Researcher: A phenylalanine on a beta strand sits amid the site this nanobody covers on the siroheme decarboxylase beta subunit of Methanosarcina barkeri. Numbering runs sequentially along each chain, with no antibody scheme.

Target: MDKTDVKLLKLVQDGIPITHSPFKGFASELGISEQEVVDRLKNLQKAGKIRRFAASIGHRAIGITANAMCVWNVPDEQIETVGNIMAEFPEVTHCYERPRYPDWPYNLFTMVHSYTPEDCEKVAVRISEATGIRDYTLFFSEREFKKTGVRL

Starting binder: QVQLVETGGGLVQPGGSLRLSCTASGFIFRYYYMYWVRQAPGKGLEWLSGIANVNLSTSYARSVKGRFTISRDNAKNTLYLQMNSLQPDDTAVYFCVKVSMDLATLELSHYWGQGTQVTVSS

Co-folded model of the target and the binder:
């Protein structure tokens, strides 16, 4: 991570402006192209340096176009510890507790974002290994894209 | 369009076994949590078993635990239910169900197959 990356992290730590060209201001301030801002943000996201950026509207601009809701069956006494571990994953944007039912045992929900659905599954495996929670499943968006693939 | 086609039902004697199959198309099968549900004559729907899509974790209703086994073959887009030690109370229409979630509201929705009849009678 170089000095330009450090400056970029400081600029985006409070979120990305909701504007037509959200990276233009950053590019101008850093003296680099908008494409280089995007490329640097993608690398910082992959390196785990931008957890809160994943919650911004800028995900699609850096190629993060798949999402999944992972649902977990967590023993009640472990909820707080497990939830804190899950929230540390840069791919996780939301983590919240929900009630169980007899046919629905899942009580902890994490929204996971990554580059492909397969990458979201790998994130869930890493979370499972880090937390010891083995009973989980993933739900992907039901909205059909009208065109093939995901677009920036 | 989502399609779920159940097969393998039929008439079986008490104590017998059947294996139900559900062939899926119109969606990426390996990405979805799947259920088996049944409806006995004159009764409501009974959830039987579910299977996760990633780690293949399974869950069972008390009424079938130890007798029924859910499994899936993602390469064949097929969900299975192995049913052993069948009794007359297991007589029902058995449905394969795809479970979906609206990620904005967290509400579940279900897509059902047409069902396959299982009759346990001496």
């Amino acid at each position: 991570m170089d000095k330009t990356d450090v400056k970029l992290l400081k600029l985006v730590q409070d979120g990305i402006p909701i504007t037509h060209s959200p990276f233009k201001g950053f590019a101008s301030e850093l003296g680099i192209s908008e494409q280089e801002v995007v490329d640097r943000l993608k690398n910082l996201q992959k390196a785990g340096k931008i957890r809160r950026f994943a919650a911004s509207i800028g995900h699609r601009a850096i190629g993060i176009t798949a999402n999944a809701m992972c649902v977990w069956n967590v023993p009640d006494e472990q909820i707080e510890t497990v939830g804190n571990i899950m929230a540390e994953f840069p791919e996780v944007t939301h983590c919240y507790e929900r009630p169980r039912y007899p046919d629905w045992p899942y009580n902890l929900f994490t929204m996971v974002h990554s580059y492909t659905p397969e990458d979201c599954e790998k994130v869930a495996v890493r979370i499972s290994e880090a937390t010891g929670i083995r009973d989980y499943t993933l739900f992907f968006s039901e909205r059909e894209f009208k065109k093939t693939g995901v677009r920036l | 369009q989502v399609q779920l086609v159940e097969t393998g039902g039929g008439l079986v004697q008490p104590g017998g076994s059947l294996r139900l199959s559900c062939t899926a198309s119109g969606f990426i099968f390996r990405y979805y949590y799947m259920y088996w549900v049944r409806q006995a004559p004159g009764k409501g729907l009974e959830w039987l078993s579910g299977i996760a899509n990633v780690n293949l974790s399974t869950s069972y209703a008390r009424s079938v635990k130890g007798r029924f086994t859910i499994s899936r073959d993602n390469a064949k887009n097929t969900l299975y239910l192995q049913m052993n030690s069948l009794q007359p109370d297991d007589t029902a229409v058995y449905f394969c169900v795809k479970v979906s979630m609206d990620l904005a509201t967290l509400e579940l929705s279900h897509y059902w197959g047409q069902g396959t009849q299982v009759t346990v009678s001496s």

Modeller: That is target Phe139, flanked by hydrophobic residues, with acidic ones farther out. All structures and outcomes here are computed from the predicted interface, not measured.

Researcher: Suppose the first trial swaps binder tyrosine 31 to arginine in CDR1 and serine 57 to histidine in CDR2. What happens to binding?

Modeller: It is predicted to improve, and both swaps carry forward. Arg31 keeps tyrosine's packing against target Pro117 and Phe140 while turning a hydrogen bond with Glu118 into a salt bridge. His57 preserves serine's hydrogen bond to target Asp135 and also leans on Arg134. This trial cannot divide the credit.

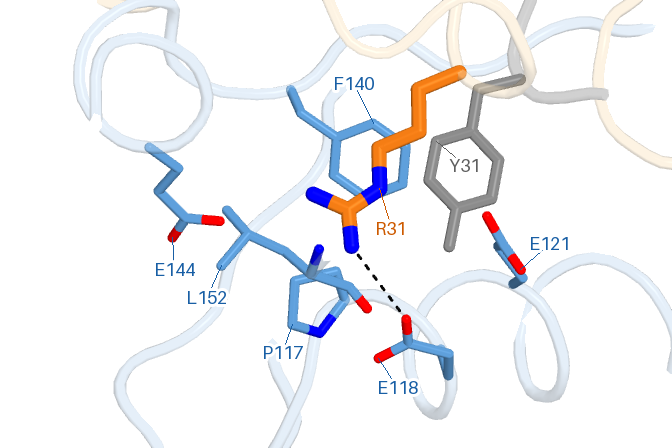
Tyrosine 31 (gray) to arginine (orange), with target residues including Pro117, Glu118 and Phe140 in blue. The close-ups each come from a single predicted structure, whose polar contacts are dashed; the text follows the consensus of the predictions, so the two can differ.

Researcher: What's the verdict on histidine 57 to asparagine?

Modeller: Unfavourable, with weaker predicted binding than the best design so far. Asparagine hydrogen-bonds to the target's Arg134 backbone, but gives up packing on that residue and the hydrogen bond to Asp135. Histidine stays, its ring perhaps better shaped to do both jobs.

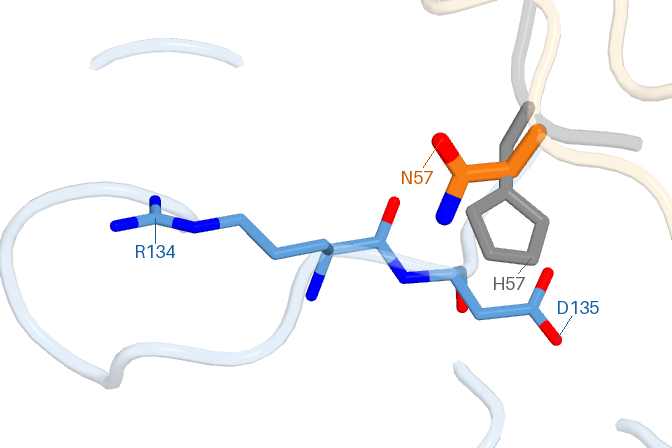
Histidine 57 to asparagine, beside target Arg134 and Asp135.

Researcher: After arginine 31 to tryptophan, together with serine 100 to tryptophan in CDR3, does binding go down?

Modeller: Yes, predicted binding falls sharply, and neither is kept. Arg31 pairs with target Glu118 and Ser100 hydrogen-bonds to target Glu142, whereas the double variant cannot be placed reliably. Bulky rings may suit these acidic partners poorly, but either swap could be responsible.

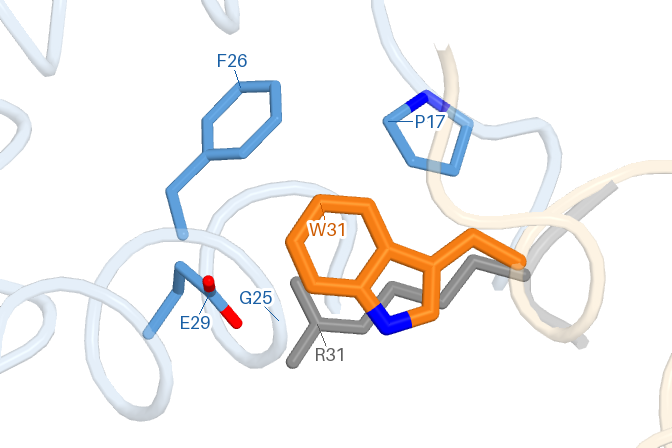
Arginine 31 to tryptophan, with the old binder laid onto the new pose near target Pro17, Gly25, Phe26 and Glu29.

Researcher: Suppose we swap lysine 98 to phenylalanine in CDR3. What follows?

Modeller: Modelled binding weakens slightly, so lysine remains. Its salt bridge to target Glu142 disappears, and the uncharged ring finds no lasting partner. Binder Arg30 and Arg31 also lose their bridges to target Glu118, though Arg31 gains one to Glu121, which may soften the loss.

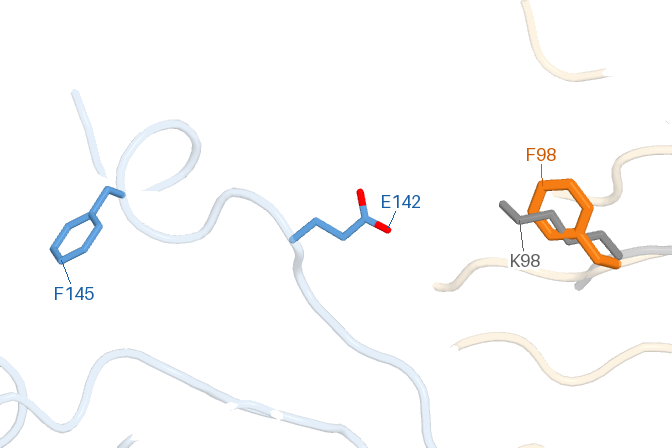
Lysine 98 to phenylalanine, with target Glu142 and Phe145.

Researcher: How does asparagine 55 to leucine in CDR2 fare?

Modeller: Slightly unfavourably in the prediction, and it is dropped. Asparagine hydrogen-bonds to the target's Arg134 backbone and rests against Tyr136. Leucine touches both, but its side chain cannot form that bond, and the added packing seems not quite to compensate.

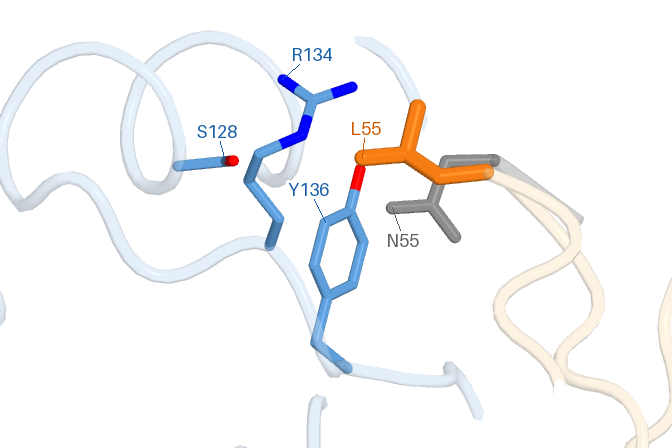
Asparagine 55 to leucine, near target Ser128, Arg134 and Tyr136.

Researcher: Does binding fall with arginine 31 to tyrosine plus methionine 101 to leucine in CDR3?

Modeller: Yes, it is expected to fall, so both are set aside. Tyr31 reaches target Phe145 but reduces the Glu118 salt bridge to a hydrogen bond. Met101 nestles among target Met69, Trp104, Phe109 and Phe139, while the shorter, branched leucine retains only Met69 and Phe139. This pairing cannot show what leucine itself costs.

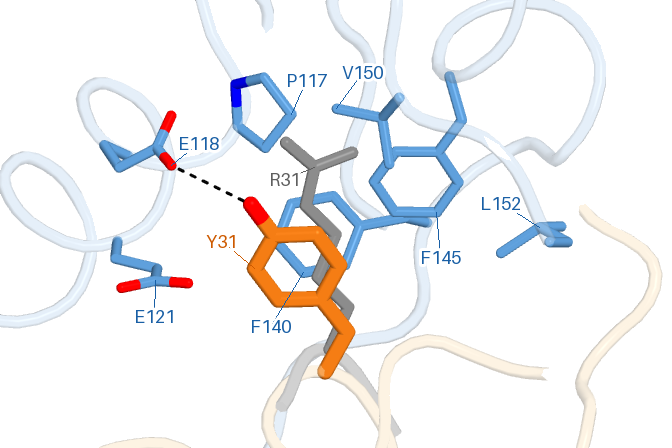
Arginine 31 to tyrosine, with target residues including Pro117, Glu118, Phe140 and Phe145.

Researcher: What would happen with asparagine 55 to glycine?

Modeller: Predicted binding would weaken, so asparagine stays. Without a side chain, the position loses its hold on target Arg134 and Tyr136. The binder shifts, and its His57 loses the hydrogen bond to target Asp135. Leucine's milder penalty suggests that filling this space helps even without hydrogen bonding.

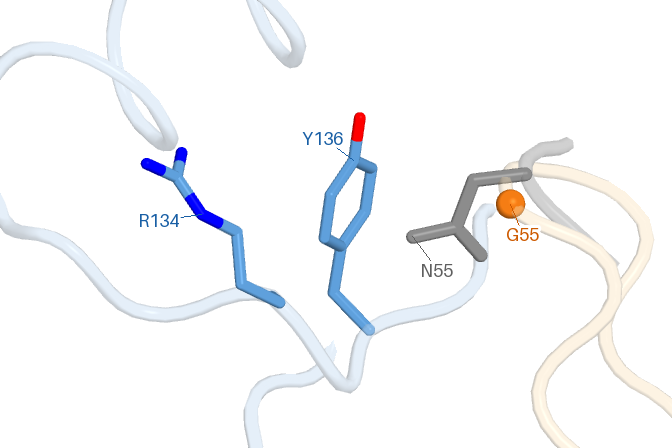
Asparagine 55 to glycine, beside target Arg134 and Tyr136.

Researcher: What's the verdict on arginine 31 to lysine?

Modeller: Unfavourable, with weaker computed binding, and arginine is retained. Lysine keeps the target Glu118 bridge and Phe140 contact, and even adds a bridge to Glu121, but leaves Pro117. Binder His57 also comes away from target Arg134. The lost packing may outweigh the extra charge pair.

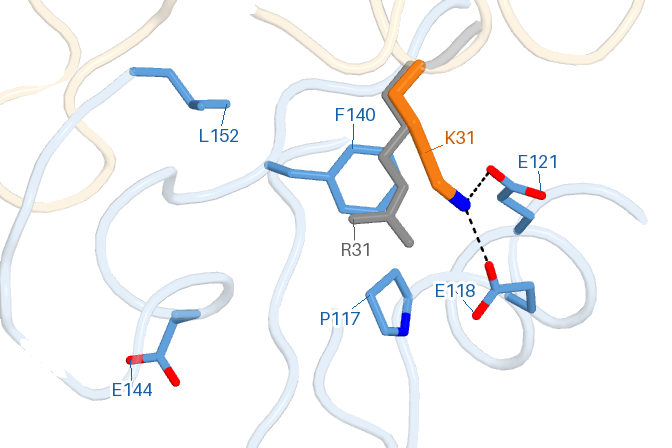
Arginine 31 to lysine, with target residues including Pro117, Glu118, Glu121 and Phe140.

Researcher: Does binding go down with arginine 31 to tyrosine alone?

Modeller: Yes, the prediction goes down, and the swap is discarded. Tyrosine still lies against target Pro117 and Phe140 but offers Glu118 only a hydrogen bond. The binder moves, and its Lys98 and Ser100 release target Glu142. With His57 held constant, this trial isolates arginine's advantage over tyrosine, plausibly its combination of charge and packing.

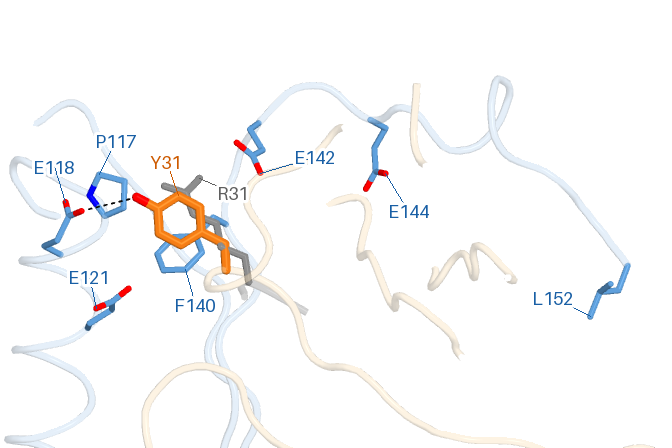
Arginine 31 to tyrosine, near target Pro117, Glu118, Phe140 and Glu142.

Researcher: Suppose we introduce tyrosine 35 to histidine in CDR1. How does binding respond?

Modeller: It is predicted to weaken, so histidine is not adopted. Either ring only grazes target Asp103, and the binder gains some packing elsewhere. The contacts do not explain this loss.

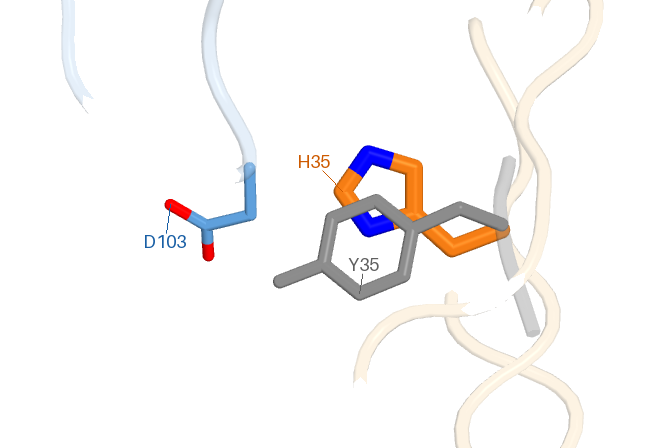
Tyrosine 35 to histidine, beside target Asp103.

Researcher: And the verdict on tyrosine 33 to leucine, also in CDR1?

Modeller: Strongly favourable: predicted binding improves greatly, and leucine joins the best design so far. Going into this trial, Tyr33 rests only on target Thr137, while leucine meets both Thr137 and Phe139. Binder Leu106 also gains target Phe109. A compact nonpolar side chain probably fits this strand surface better and may let CDR3 settle beside it.

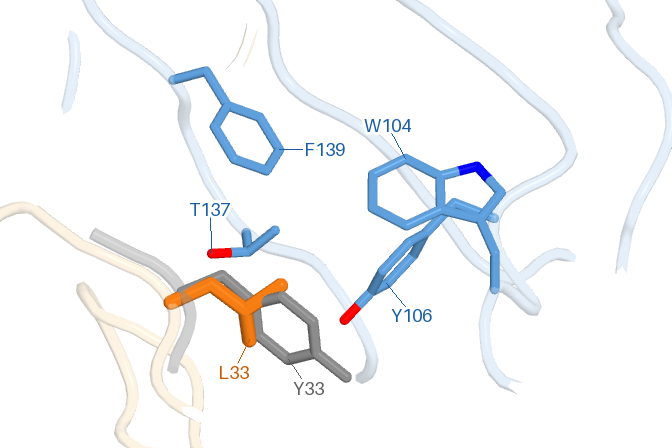
Tyrosine 33 to leucine, with target Trp104, Tyr106, Thr137 and Phe139.

Researcher: After methionine 101 to serine, does binding drop?

Modeller: Yes, steeply in the prediction, so methionine stays. No trustworthy placement emerges for the variant. Small, polar serine presumably cannot fill the hydrophobic space that methionine occupies among target Met69, Trp104, Phe109 and Phe139.

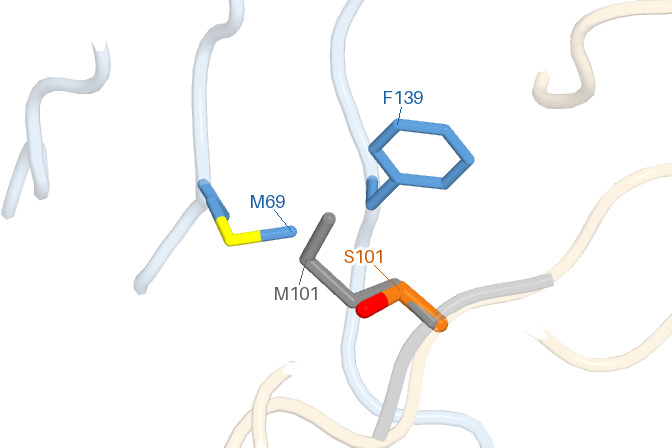
Methionine 101 to serine, with the old binder laid onto the new pose near target Met69 and Phe139.

Researcher: Suppose the swap is tyrosine 35 to arginine. What happens then?

Modeller: Binding is expected to improve, and arginine carries forward. In this background tyrosine hydrogen-bonds to the target's Asp103 backbone, and arginine does the same, while binder Leu103 gains contact with target Ala68. Positive charge near the aspartate may help, but no salt bridge appears, so the reason is uncertain.

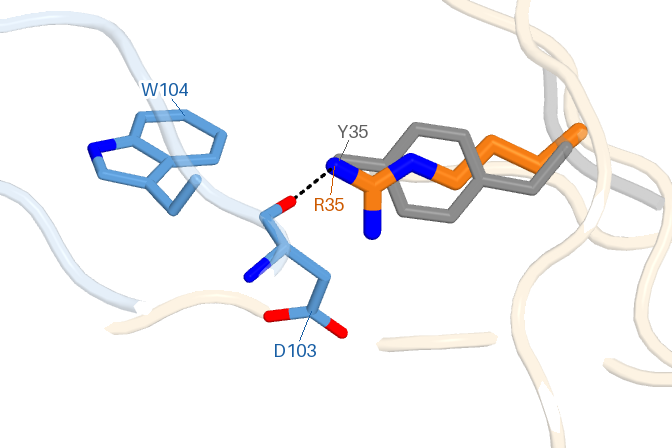
Tyrosine 35 to arginine, beside target Asp103 and Trp104.

Researcher: What's the verdict on arginine 31 to lysine in this updated design?

Modeller: Neutral. Predicted binding is about unchanged, and arginine stays. Lysine again trades packing on target Pro117 for a bridge to Glu121. This time binder His57 loses no contact, and binder Tyr32 and Ser100 gain contacts with target Glu142. Those differences may explain why the same swap costs something in one background and little in another.

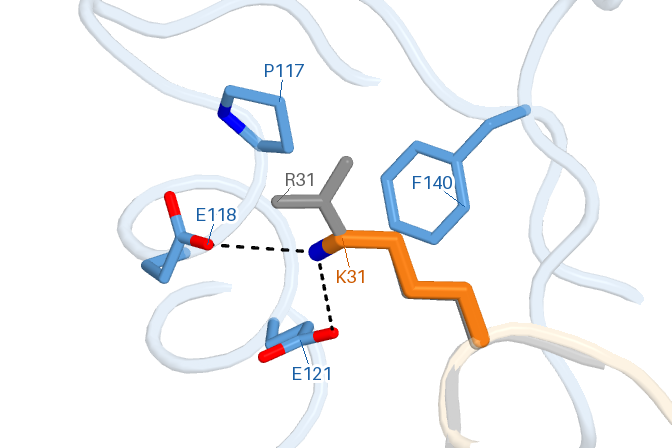
Arginine 31 to lysine, with target Pro117, Glu118, Glu121 and Phe140.

Researcher: Which design comes out best overall?

Modeller: The one combining tyrosine 31 to arginine, tyrosine 33 to leucine, tyrosine 35 to arginine and serine 57 to histidine. Its interface is confidently modelled, and its predicted binding is far better than the starting binder's.

Final binder: QVQLVETGGGLVQPGGSLRLSCTASGFIFRRYLMRWVRQAPGKGLEWLSGIANVNLHTSYARSVKGRFTISRDNAKNTLYLQMNSLQPDDTAVYFCVKVSMDLATLELSHYWGQGTQVTVSS

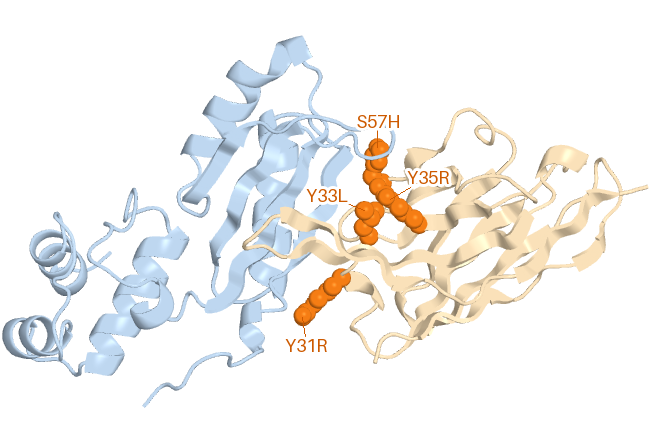
The whole final complex, with the target pale blue, the binder pale orange and side chains that differ from the start as orange spheres.

Researcher: What does this target want from a binder?

Modeller: The predictions favour well-fitted nonpolar side chains around target Phe139. Binder Leu33 and Met101 have the strongest support, with Val99, Leu103, Leu106 and Leu108 completing the hydrophobic contact, though those are never varied.

Near the target's acids, they favour positive charge: arginine at binder position 31 facing Glu118, with lysine matching it only in the later background, and arginine at 35 beside Asp103. Along target Arg134 to Tyr136, they favour side chains that both pack and hydrogen-bond, as binder Asn55 and His57 do.

In the binder, they argue most strongly against serine at 101 and paired tryptophans at 31 and 100. They also disfavour tyrosine at 31, histidine at 35, glycine at 55 and asparagine at 57, and, more mildly, nonpolar replacements for Asn55 or Lys98.